# Mutations in a minibinder against a copper-binding protein

The target is a copper-binding protein from Betaproteobacteria.

Target sequence: MKSLLSALAAASLVLAFPAHSAEELSEGTVRKIDAPAQRVMVQHGPIKNLGMGPMTMMFKAKDAAMLKTIKEGDKVRFRVEDIGGEYTITRIEAAK

Starting minibinder: EDYYRRFLEILYSEDPFEALRELAEEYMDSEESRRRFYRALRRTSRRRRRRIIRLLIREFRRYYNEGFIENEEDAIAALFSLFYYIIRRLRRR

Predicted complex (target, then binder):
């Protein structure tokens, strides 16, 4: 019989520190990119972590490099945080 | 074009904050979005209104002149999102 202790230990570790599936990402479409100002206009669906309904909104990009990974018309998944009173994209990636 | 001139006229009007509220009533698709915008308008002190509108006009013109605005839907989105951006920037101090 294979080691049941190995299976139980794995299950115990999973239960003790359940990995969150991922930080909650919002979905949207890139409308315009204002690279000199490090801003991006996104037509987005719900943003649950901010309690925000669907709209088109301007966000600051936390890192200018993020703006180089996207283009107008891209469908994206992204994370927005309220940093110092400014809605800031902290993560952005292409959606399928 | 016609929407650009119209929105600038609204911002230059006697009470641009009331005009913005009326635009939100007309263009925002949900009650929740309208309430959030109305709250943002109400929380803006009278002392700061002139400065906010001046900045909004400047940024809106720049967005139009630089080709960020291609139609009325873009113009409305720009107007509301620039307003939010400006009021939050001014509050960071």
């Amino acid at each position: 019989m294979k080691s049941l202790l190995s299976a139980l230990a794995a299950a115990s570790l999973v239960l003790a520190f359940p990995a969150h599936s991922a930080e909650e990402l919002s979905e949207g479409t890139v409308r315009k990119i204002d690279a000199p100002a490090q801003r991006v206009m996104v037509q987005h669906g719900p943003i649950k972590n901010l309690g925000m309904g669907p709209m088109t909104m301007m966000f600051k990009a936390k890192d200018a490099a993020m703006l180089k990974t996207i283009k107008e018309g891209d469908k994206v998944r992204f994370r927005v945080e309220d940093i110092g009173g400014e809605y800031t994209i902290t993560r952005i990636e292409a959606a399928k | 074009e016609d929407y650009y001139r119209r929105f600038l006229e609204i911002l230059y009007s006697e009470d641009p904050f009331e005009a913005l509220r009326e635009l939100a009533e007309e263009y925002m698709d949900s009650e929740e979005s309208r309430r959030r915008f109305y709250r943002a308008l109400r929380r803006t002190s009278r002392r700061r209104r002139r400065r906010i509108i001046r900045l909004l006009i400047r940024e809106f013109r720049r967005y139009y002149n630089e080709g960020f605005i291609e139609n009325e839907e873009d113009a409305i989105a720009a107007l509301f999102s620039l307003f939010y951006y400006i009021i939050r920037r001014l509050r960071r101090r």

All structures and binding effects described here come from computation, and none has been measured.

## The binder's loop and its flanking helices

Round 1 introduces F68L+Y84N, and predicted binding is essentially unchanged. In the binder's loop, Phe68 lies against target Ile33 and Asp34, whereas the smaller leucine reaches only Asp34. In helix 5, Tyr84 rests on target Met57, and asparagine finds no lasting partner. New packing by binder Glu70 on target Lys32 and binder Ala77 on target Met41 may offset these losses. The starting sequence remains the working design.

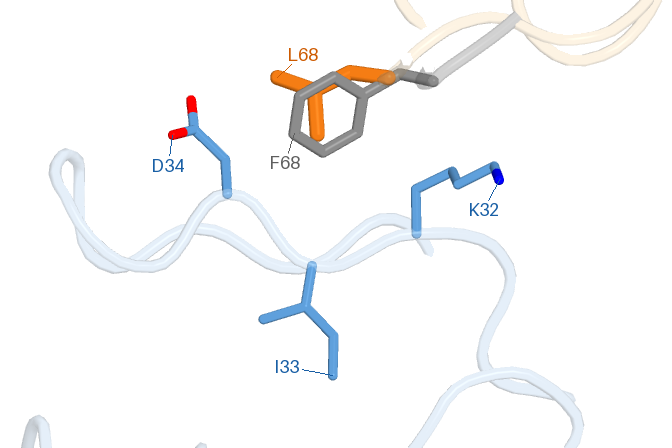
F68L beside target Lys32, Ile33 and Asp34, with the old side chain in gray, the new one in orange and target residues in blue. The close-ups each come from a single predicted structure, whose polar contacts are dashed; the text goes by what most predictions agree on, which may be fewer bonds.

Round 2, E66L+Y85E, brings a plain predicted gain. Position 66 in helix 4 makes no stable target contact with either residue. In helix 5, Tyr85 lies against target Arg39 and hydrogen-bonds to target Glu86. Glutamate instead forms salt bridges with target Arg39 and Lys60, which may outweigh its closeness to the like-charged Glu86. Binder Tyr63 also gains packing and a hydrogen bond with Arg39. The mutations are not tested separately, and both enter the working design.

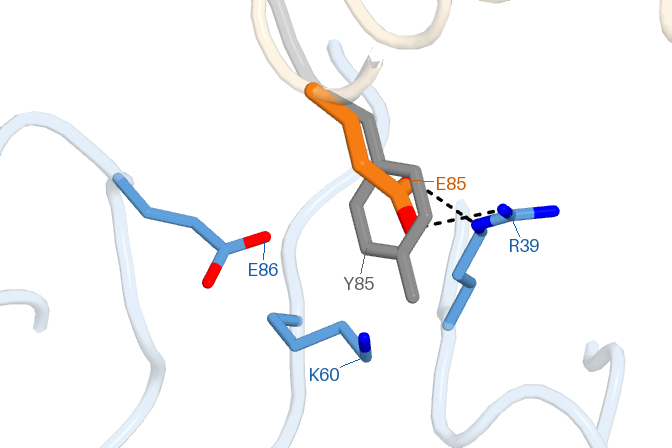
Y85E with target Arg39, Lys60 and Glu86, the old binder overlaid on the new pose.

In round 3, Y63E sharply reduces predicted binding, and the complex can no longer be modelled reliably. Tyr63 in helix 4 lies against target Asp34, Arg39 and Met58 and hydrogen-bonds to the aspartate and arginine. Glutamate could pair with Arg39, but it lacks the broad ring and would bring negative charge near Asp34. Tyrosine probably suits this mixed surface because it offers both a nonpolar face and a hydroxyl, and it stays.

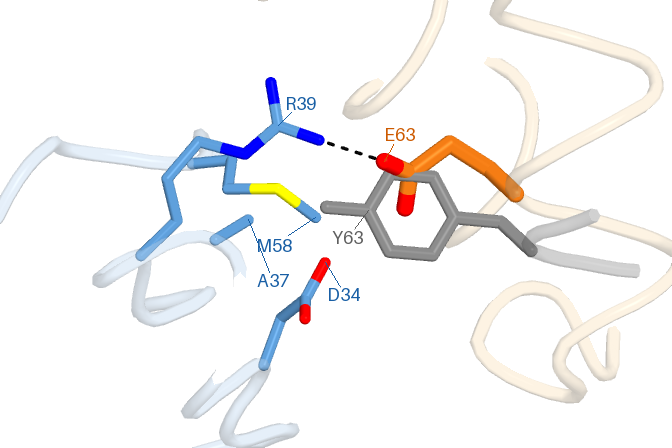
Y63E with target Asp34, Ala37, Arg39 and Met58.

Round 4 tests E59D+E70H, which is computed to be strongly unfavorable. Glu59 in helix 4 forms a salt bridge with target Arg39, and Glu70 in the loop pairs with target Arg31 and Lys32. Aspartate shortens the reach of the former, while histidine removes the charge of the latter. Either could weaken the match to these basic residues, but the variant's placement is too uncertain to tell. Both glutamates are kept.

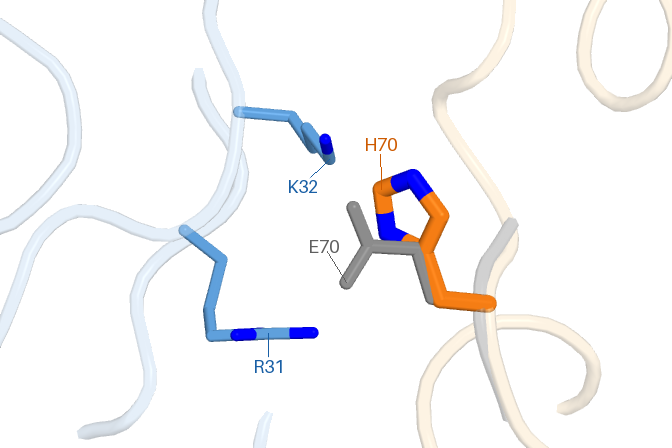
E70H near target Arg31 and Lys32, overlaid on the earlier pose.

## Helix 5 and the neighboring loop

With S81T in round 5, computed binding goes up substantially. Ser81 in helix 5 touches target Met58 and hydrogen-bonds to its backbone. Threonine preserves both interactions and also packs against target Met57, plausibly because its extra methyl group suits the nonpolar methionine surface. The binder also shifts, bringing its Ser30, Glu32 and Ser33 against target Gly53 and Pro54, while binder Arg62 loses its salt bridge to target Asp34. The benefit may therefore extend beyond the methyl group itself. Thr81 joins the working design.

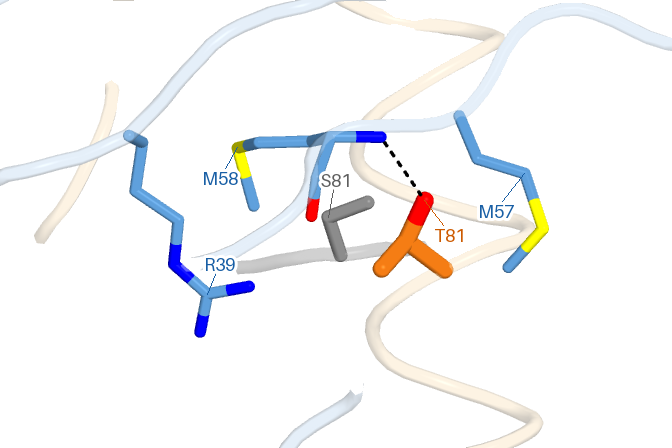
S81T with target Arg39, Met57 and Met58.

Round 6, F68Y+E85W, gives a large predicted loss. Binder Phe68 now sits among target Lys32, Asp34, Arg39, Met41 and Met58, where an added hydroxyl might be hard to accommodate. Tryptophan at binder position 85 removes the salt bridge to Arg39 and adds considerable bulk. With no dependable model of the complex, both explanations are tentative, and the pair is dropped.

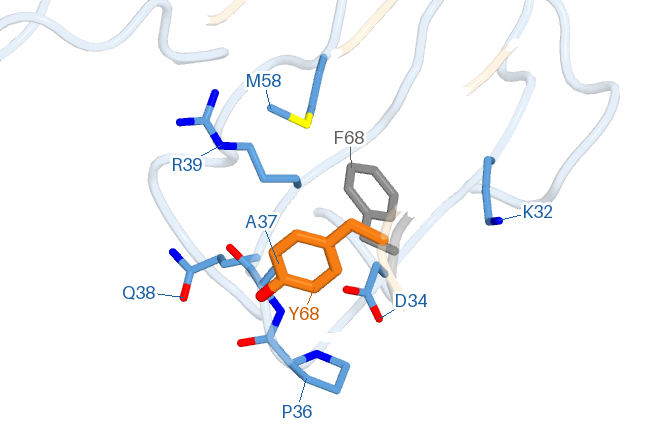
F68Y near target Lys32, Asp34, Arg39 and Met58, overlaid on the earlier pose.

Predicted binding is also greatly reduced by E70S+R88M in round 7. Binder Glu70 pairs with target Lys32, while Arg88 in helix 5 pairs with target Asp82 and lies against target Tyr87. Methionine might retain some packing, but neither replacement can form a salt bridge. Lost charge pairing is a likely cause, although the variant has no well-defined binding position. The working design is retained.

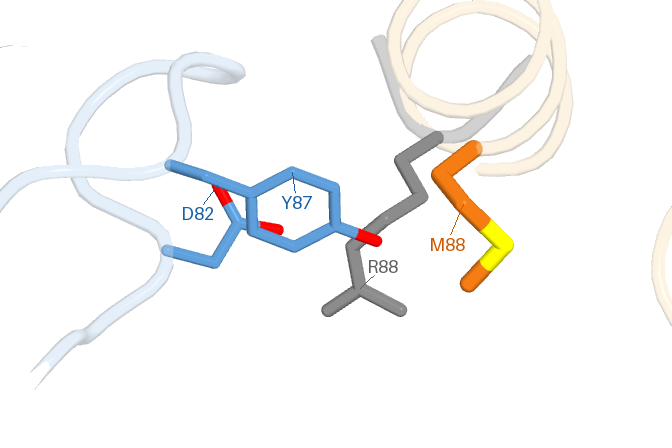
R88M near target Asp82 and Tyr87, overlaid on the earlier pose.

## Helices 3, 4 and 5 along the methionine-rich face

In round 8, E32R causes a steep fall in computed binding and leaves the binder's placement unresolved. Glu32 in helix 3 only rests against target Gly53, with no salt bridge to lose, so its contacts do not explain the size of the effect. Reversing the charge might disturb the arginine-rich binder itself. Glu32 is kept.

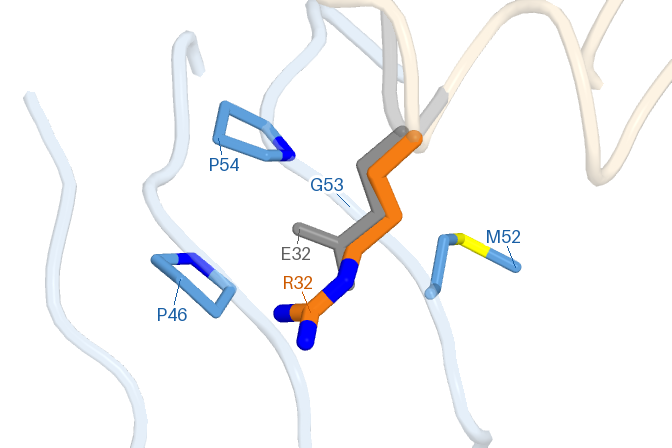
E32R near target Met52, Gly53 and Pro54, overlaid on the earlier pose.

Round 9 combines F80W+E85D and is computed to be highly unfavorable. Phe80 in helix 5 lies against target Met55, where tryptophan would need more room. Aspartate at binder position 85 keeps the negative charge but may fall short of target Arg39 or the Tyr87 backbone, both of which glutamate reaches. No trustworthy complex emerges to distinguish these possibilities, and neither mutation is adopted.

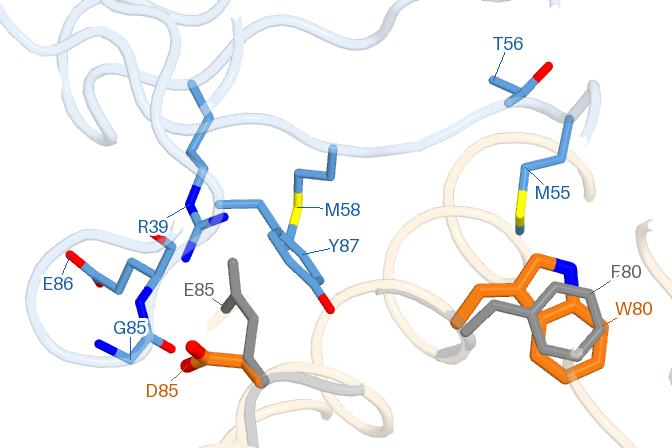
F80W+E85D near target Arg39, Met55, Glu86 and Tyr87, overlaid on the earlier pose.

For R36W in round 10, predicted binding is plainly reduced. Arg36 in helix 3 hydrogen-bonds to the backbone of target Leu50 and Gly51 and packs against Gly51 and Met52. Tryptophan touches target Met52, Met57 and Tyr87 but gives up those hydrogen bonds, and binder Ser30 loses contact with target Pro54. The exposed backbone of this target loop seems better served by a long hydrogen-bond donor than by added nonpolar surface. Arginine stays.

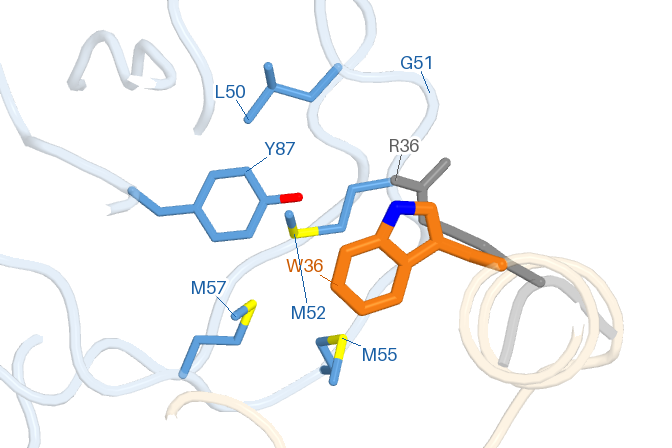
R36W with target Leu50, Gly51, Met52, Met57 and Tyr87.

Round 11, Y63W+F80L, produces a large predicted loss. Binder Tyr63 contacts target Ala37, Arg39 and Met58, with a hydrogen bond to Arg39, whereas tryptophan retains only Met58. Leucine at binder position 80 no longer reaches target Met55, and contacts from helix 3 also thin out. The particular shapes of the original rings appear to matter, although their contributions cannot be separated. Both are retained.

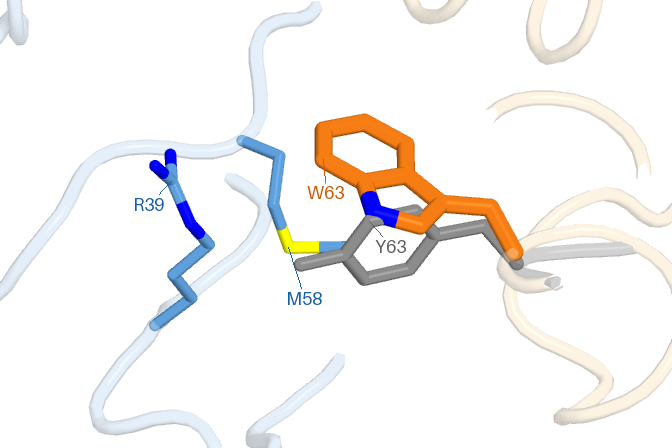
Y63W with target Arg39 and Met58, the old binder overlaid on the new pose.

Computed binding drops markedly with S33F+R92W in round 12. Ser33 in helix 3 hydrogen-bonds to the backbone of target Gly53 and Pro54. Phenylalanine cannot do this and instead lies against target Met52, Met57 and Tyr87. Near the end of helix 5, tryptophan gives up the salt bridge from Arg92 to target Asp82 and finds no replacement. The binder shifts and loses further contacts with the Met52–Pro54 stretch, suggesting that the new aromatic packing is a poor exchange. The pair is discarded.

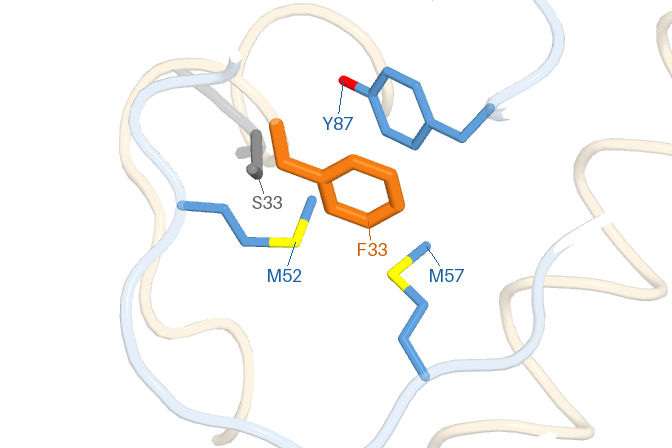
S33F with target Met52, Met57 and Tyr87, the old binder overlaid on the new pose.

Round 13 makes E32D+E85D, and predicted binding is severely reduced. Both binder side chains keep their charge but become shorter, which could cost the contact with target Gly53 at position 32 and the salt bridge to target Arg39 at position 85. Aspartate is also less favorable in helices than glutamate. The modelled complex is too uncertain to confirm either reason, and the glutamates remain.

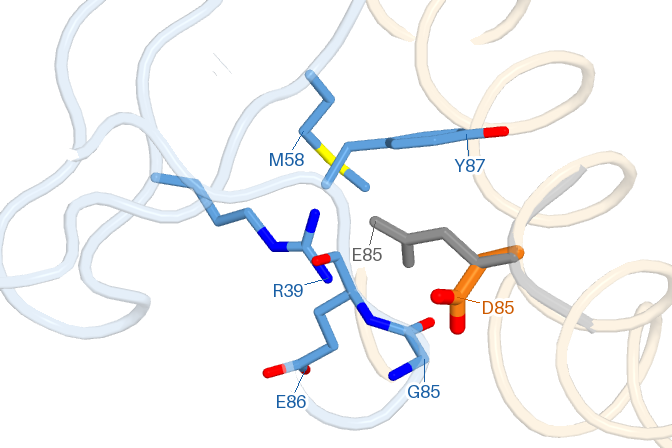
E85D near target Arg39, Glu86 and Tyr87, overlaid on the earlier pose.

In round 14, A78I+E85W is computed to be very unfavorable. Ala78 in helix 5 touches target Met58, and isoleucine extends to Met41 as well. Trp85 lies against target Arg39, Met58, Phe59 and Glu86 but loses glutamate's salt bridge and backbone hydrogen bond. The binder moves, regaining salt bridges from helix 4 while losing helix 3 contacts with target Gly53 and Pro54. The added bulk may force this less favorable arrangement, and neither mutation is carried forward.

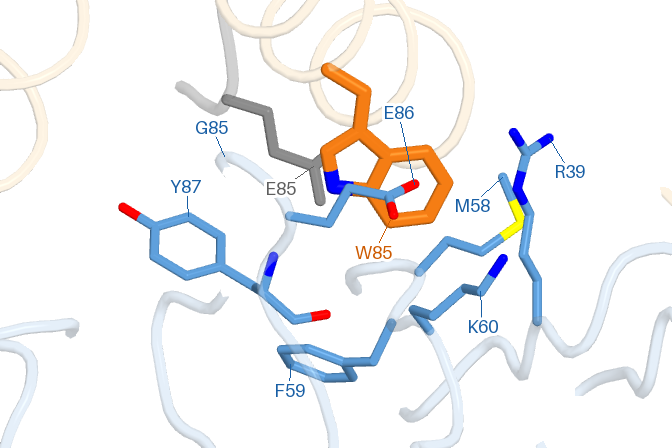
E85W with target Arg39, Met58, Phe59 and Glu86.

## Around target Arg39 and the Leu50–Pro54 stretch

Round 15, R62Y+F68M, yields a large predicted gain. Position 62 in helix 4 has no persistent target contact before or after. In the binder's loop, Met68 gives up the contacts of Phe68 with target Lys32, keeps Asp34, Arg39, Met41 and Met58, and adds Ala37. Binder Leu66 now meets target Pro36 and Ala37, and binder Tyr84 meets target Met52. A flexible methionine may let the surfaces settle together better than a rigid ring does, but an indirect contribution from Tyr62 cannot be excluded. Both mutations enter the working design.

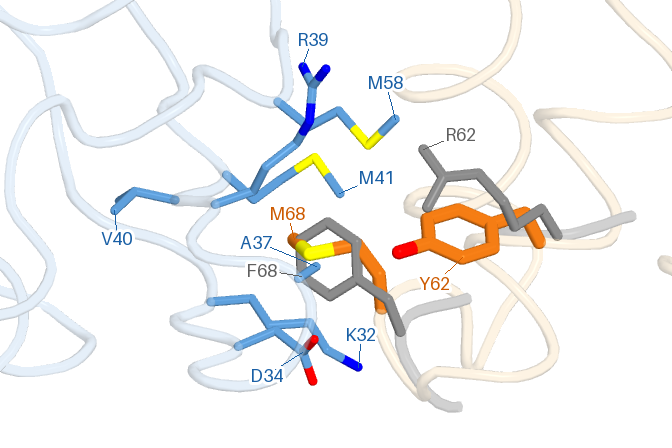
R62Y+F68M with target Lys32, Asp34, Ala37, Arg39, Met41 and Met58.

With S33D+E85Q in round 16, computed binding goes far down and no reliable arrangement is found. Aspartate at binder position 33 cannot donate hydrogen bonds to the target's Gly53–Pro54 backbone as the serine hydroxyl can. Glutamine at position 85 keeps glutamate's length and would ease repulsion from target Glu86, but it forfeits the salt bridge to Arg39. Either change could be responsible, and both are set aside.

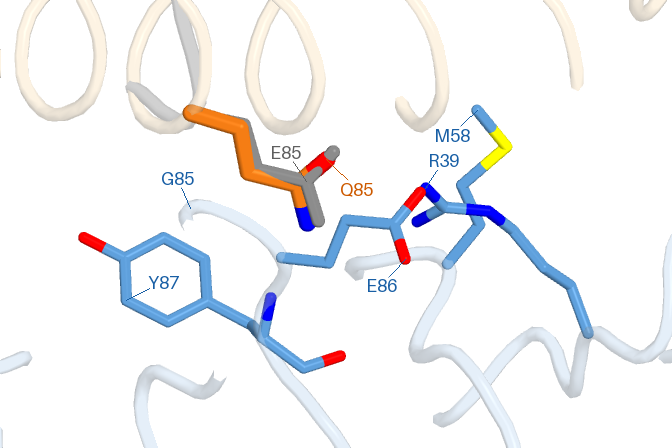
E85Q near target Arg39, Glu86 and Tyr87, overlaid on the earlier pose.

Round 17 introduces R36H+A77K, with a heavy predicted loss. Histidine is probably too short to reproduce the hydrogen bonds from binder Arg36 to target Leu50 and Gly51. Ala77 in helix 5 sits against target Met41 and Thr56, where a long, charged lysine may not fit. These readings rest on the old contacts, since the variant cannot be placed with confidence. The working design stands.

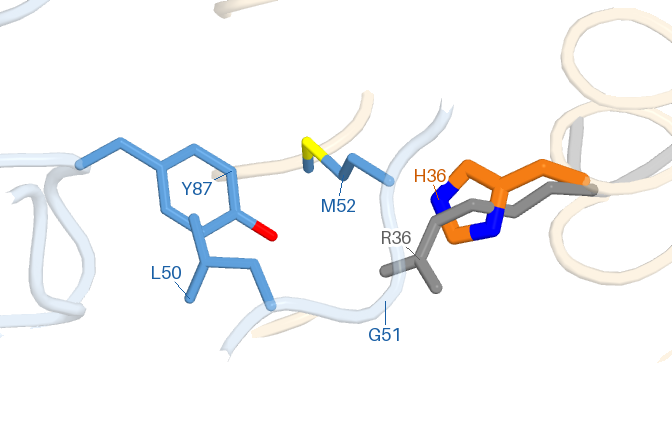
R36H near target Leu50, Gly51 and Met52, overlaid on the earlier pose.

In round 18, Y63E+R89Q greatly reduces predicted binding. Binder Glu63 forms a salt bridge with target Arg39 and touches Met58, but loses the tyrosine's packing on Ala37 and Arg39. In helix 5, Gln89 still touches target Gly85 but lacks the hydrogen bond that Arg89 makes to its backbone. Together with round 3, this suggests that a negative charge cannot replace the ring at position 63. Neither mutation is kept.

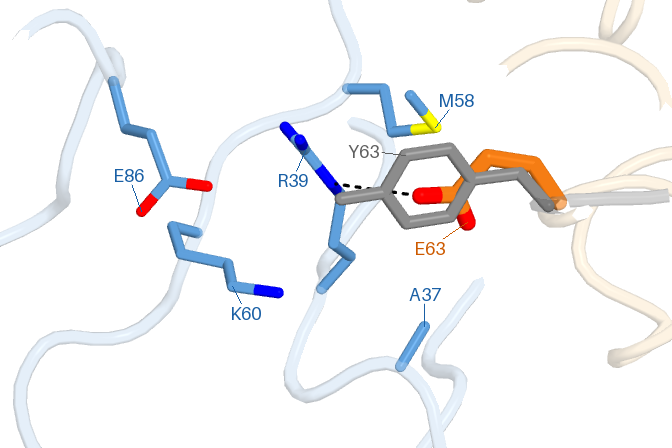
Y63E with target Ala37, Arg39 and Met58.

## The resulting interface

The best design is that of round 15, carrying R62Y+E66L+F68M+S81T+Y85E. Its interface is modelled with confidence, and its predicted binding is much improved over the start.

Final minibinder: EDYYRRFLEILYSEDPFEALRELAEEYMDSEESRRRFYRALRRTSRRRRRRIIRLLIREFRYYYNLGMIENEEDAIAALFTLFYEIIRRLRRR

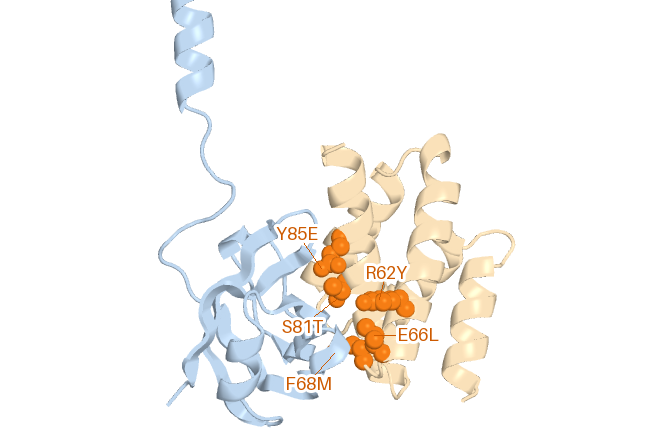
The final complex, with the target in pale blue, the binder in pale orange and the side chains that differ from the start as orange spheres.

The predictions favor closely fitted nonpolar contacts across the target's methionines. Binder Thr81 combines packing on Met57 and Met58 with a backbone hydrogen bond, and it is the only gain traced to a single mutation. Around it, the favored design has small alanines at 77 and 78, phenylalanine at 80 against target Met55, and a flexible methionine at 68 against target Met41 and Met58.

Polar contacts frame this patch. Target Arg39 is best served in these models by Tyr63, with its ring and hydroxyl, and by the long, acidic Glu85. The target's Leu50–Pro54 backbone favors hydrogen-bond donors, a long arginine at binder position 36 and a small serine at 33. Binder Glu70 and Arg88 complement target Lys32 and Asp82. Support for Tyr63, Arg36 and Glu32 comes from single mutations, whereas the other preferences, apart from Thr81, are inferred from pairs.

The predictions argue against trading these hydrogen bonds and salt bridges for bulky aromatics, shortening or neutralizing the interface glutamates, reversing the charge at position 32, or making position 63 acidic.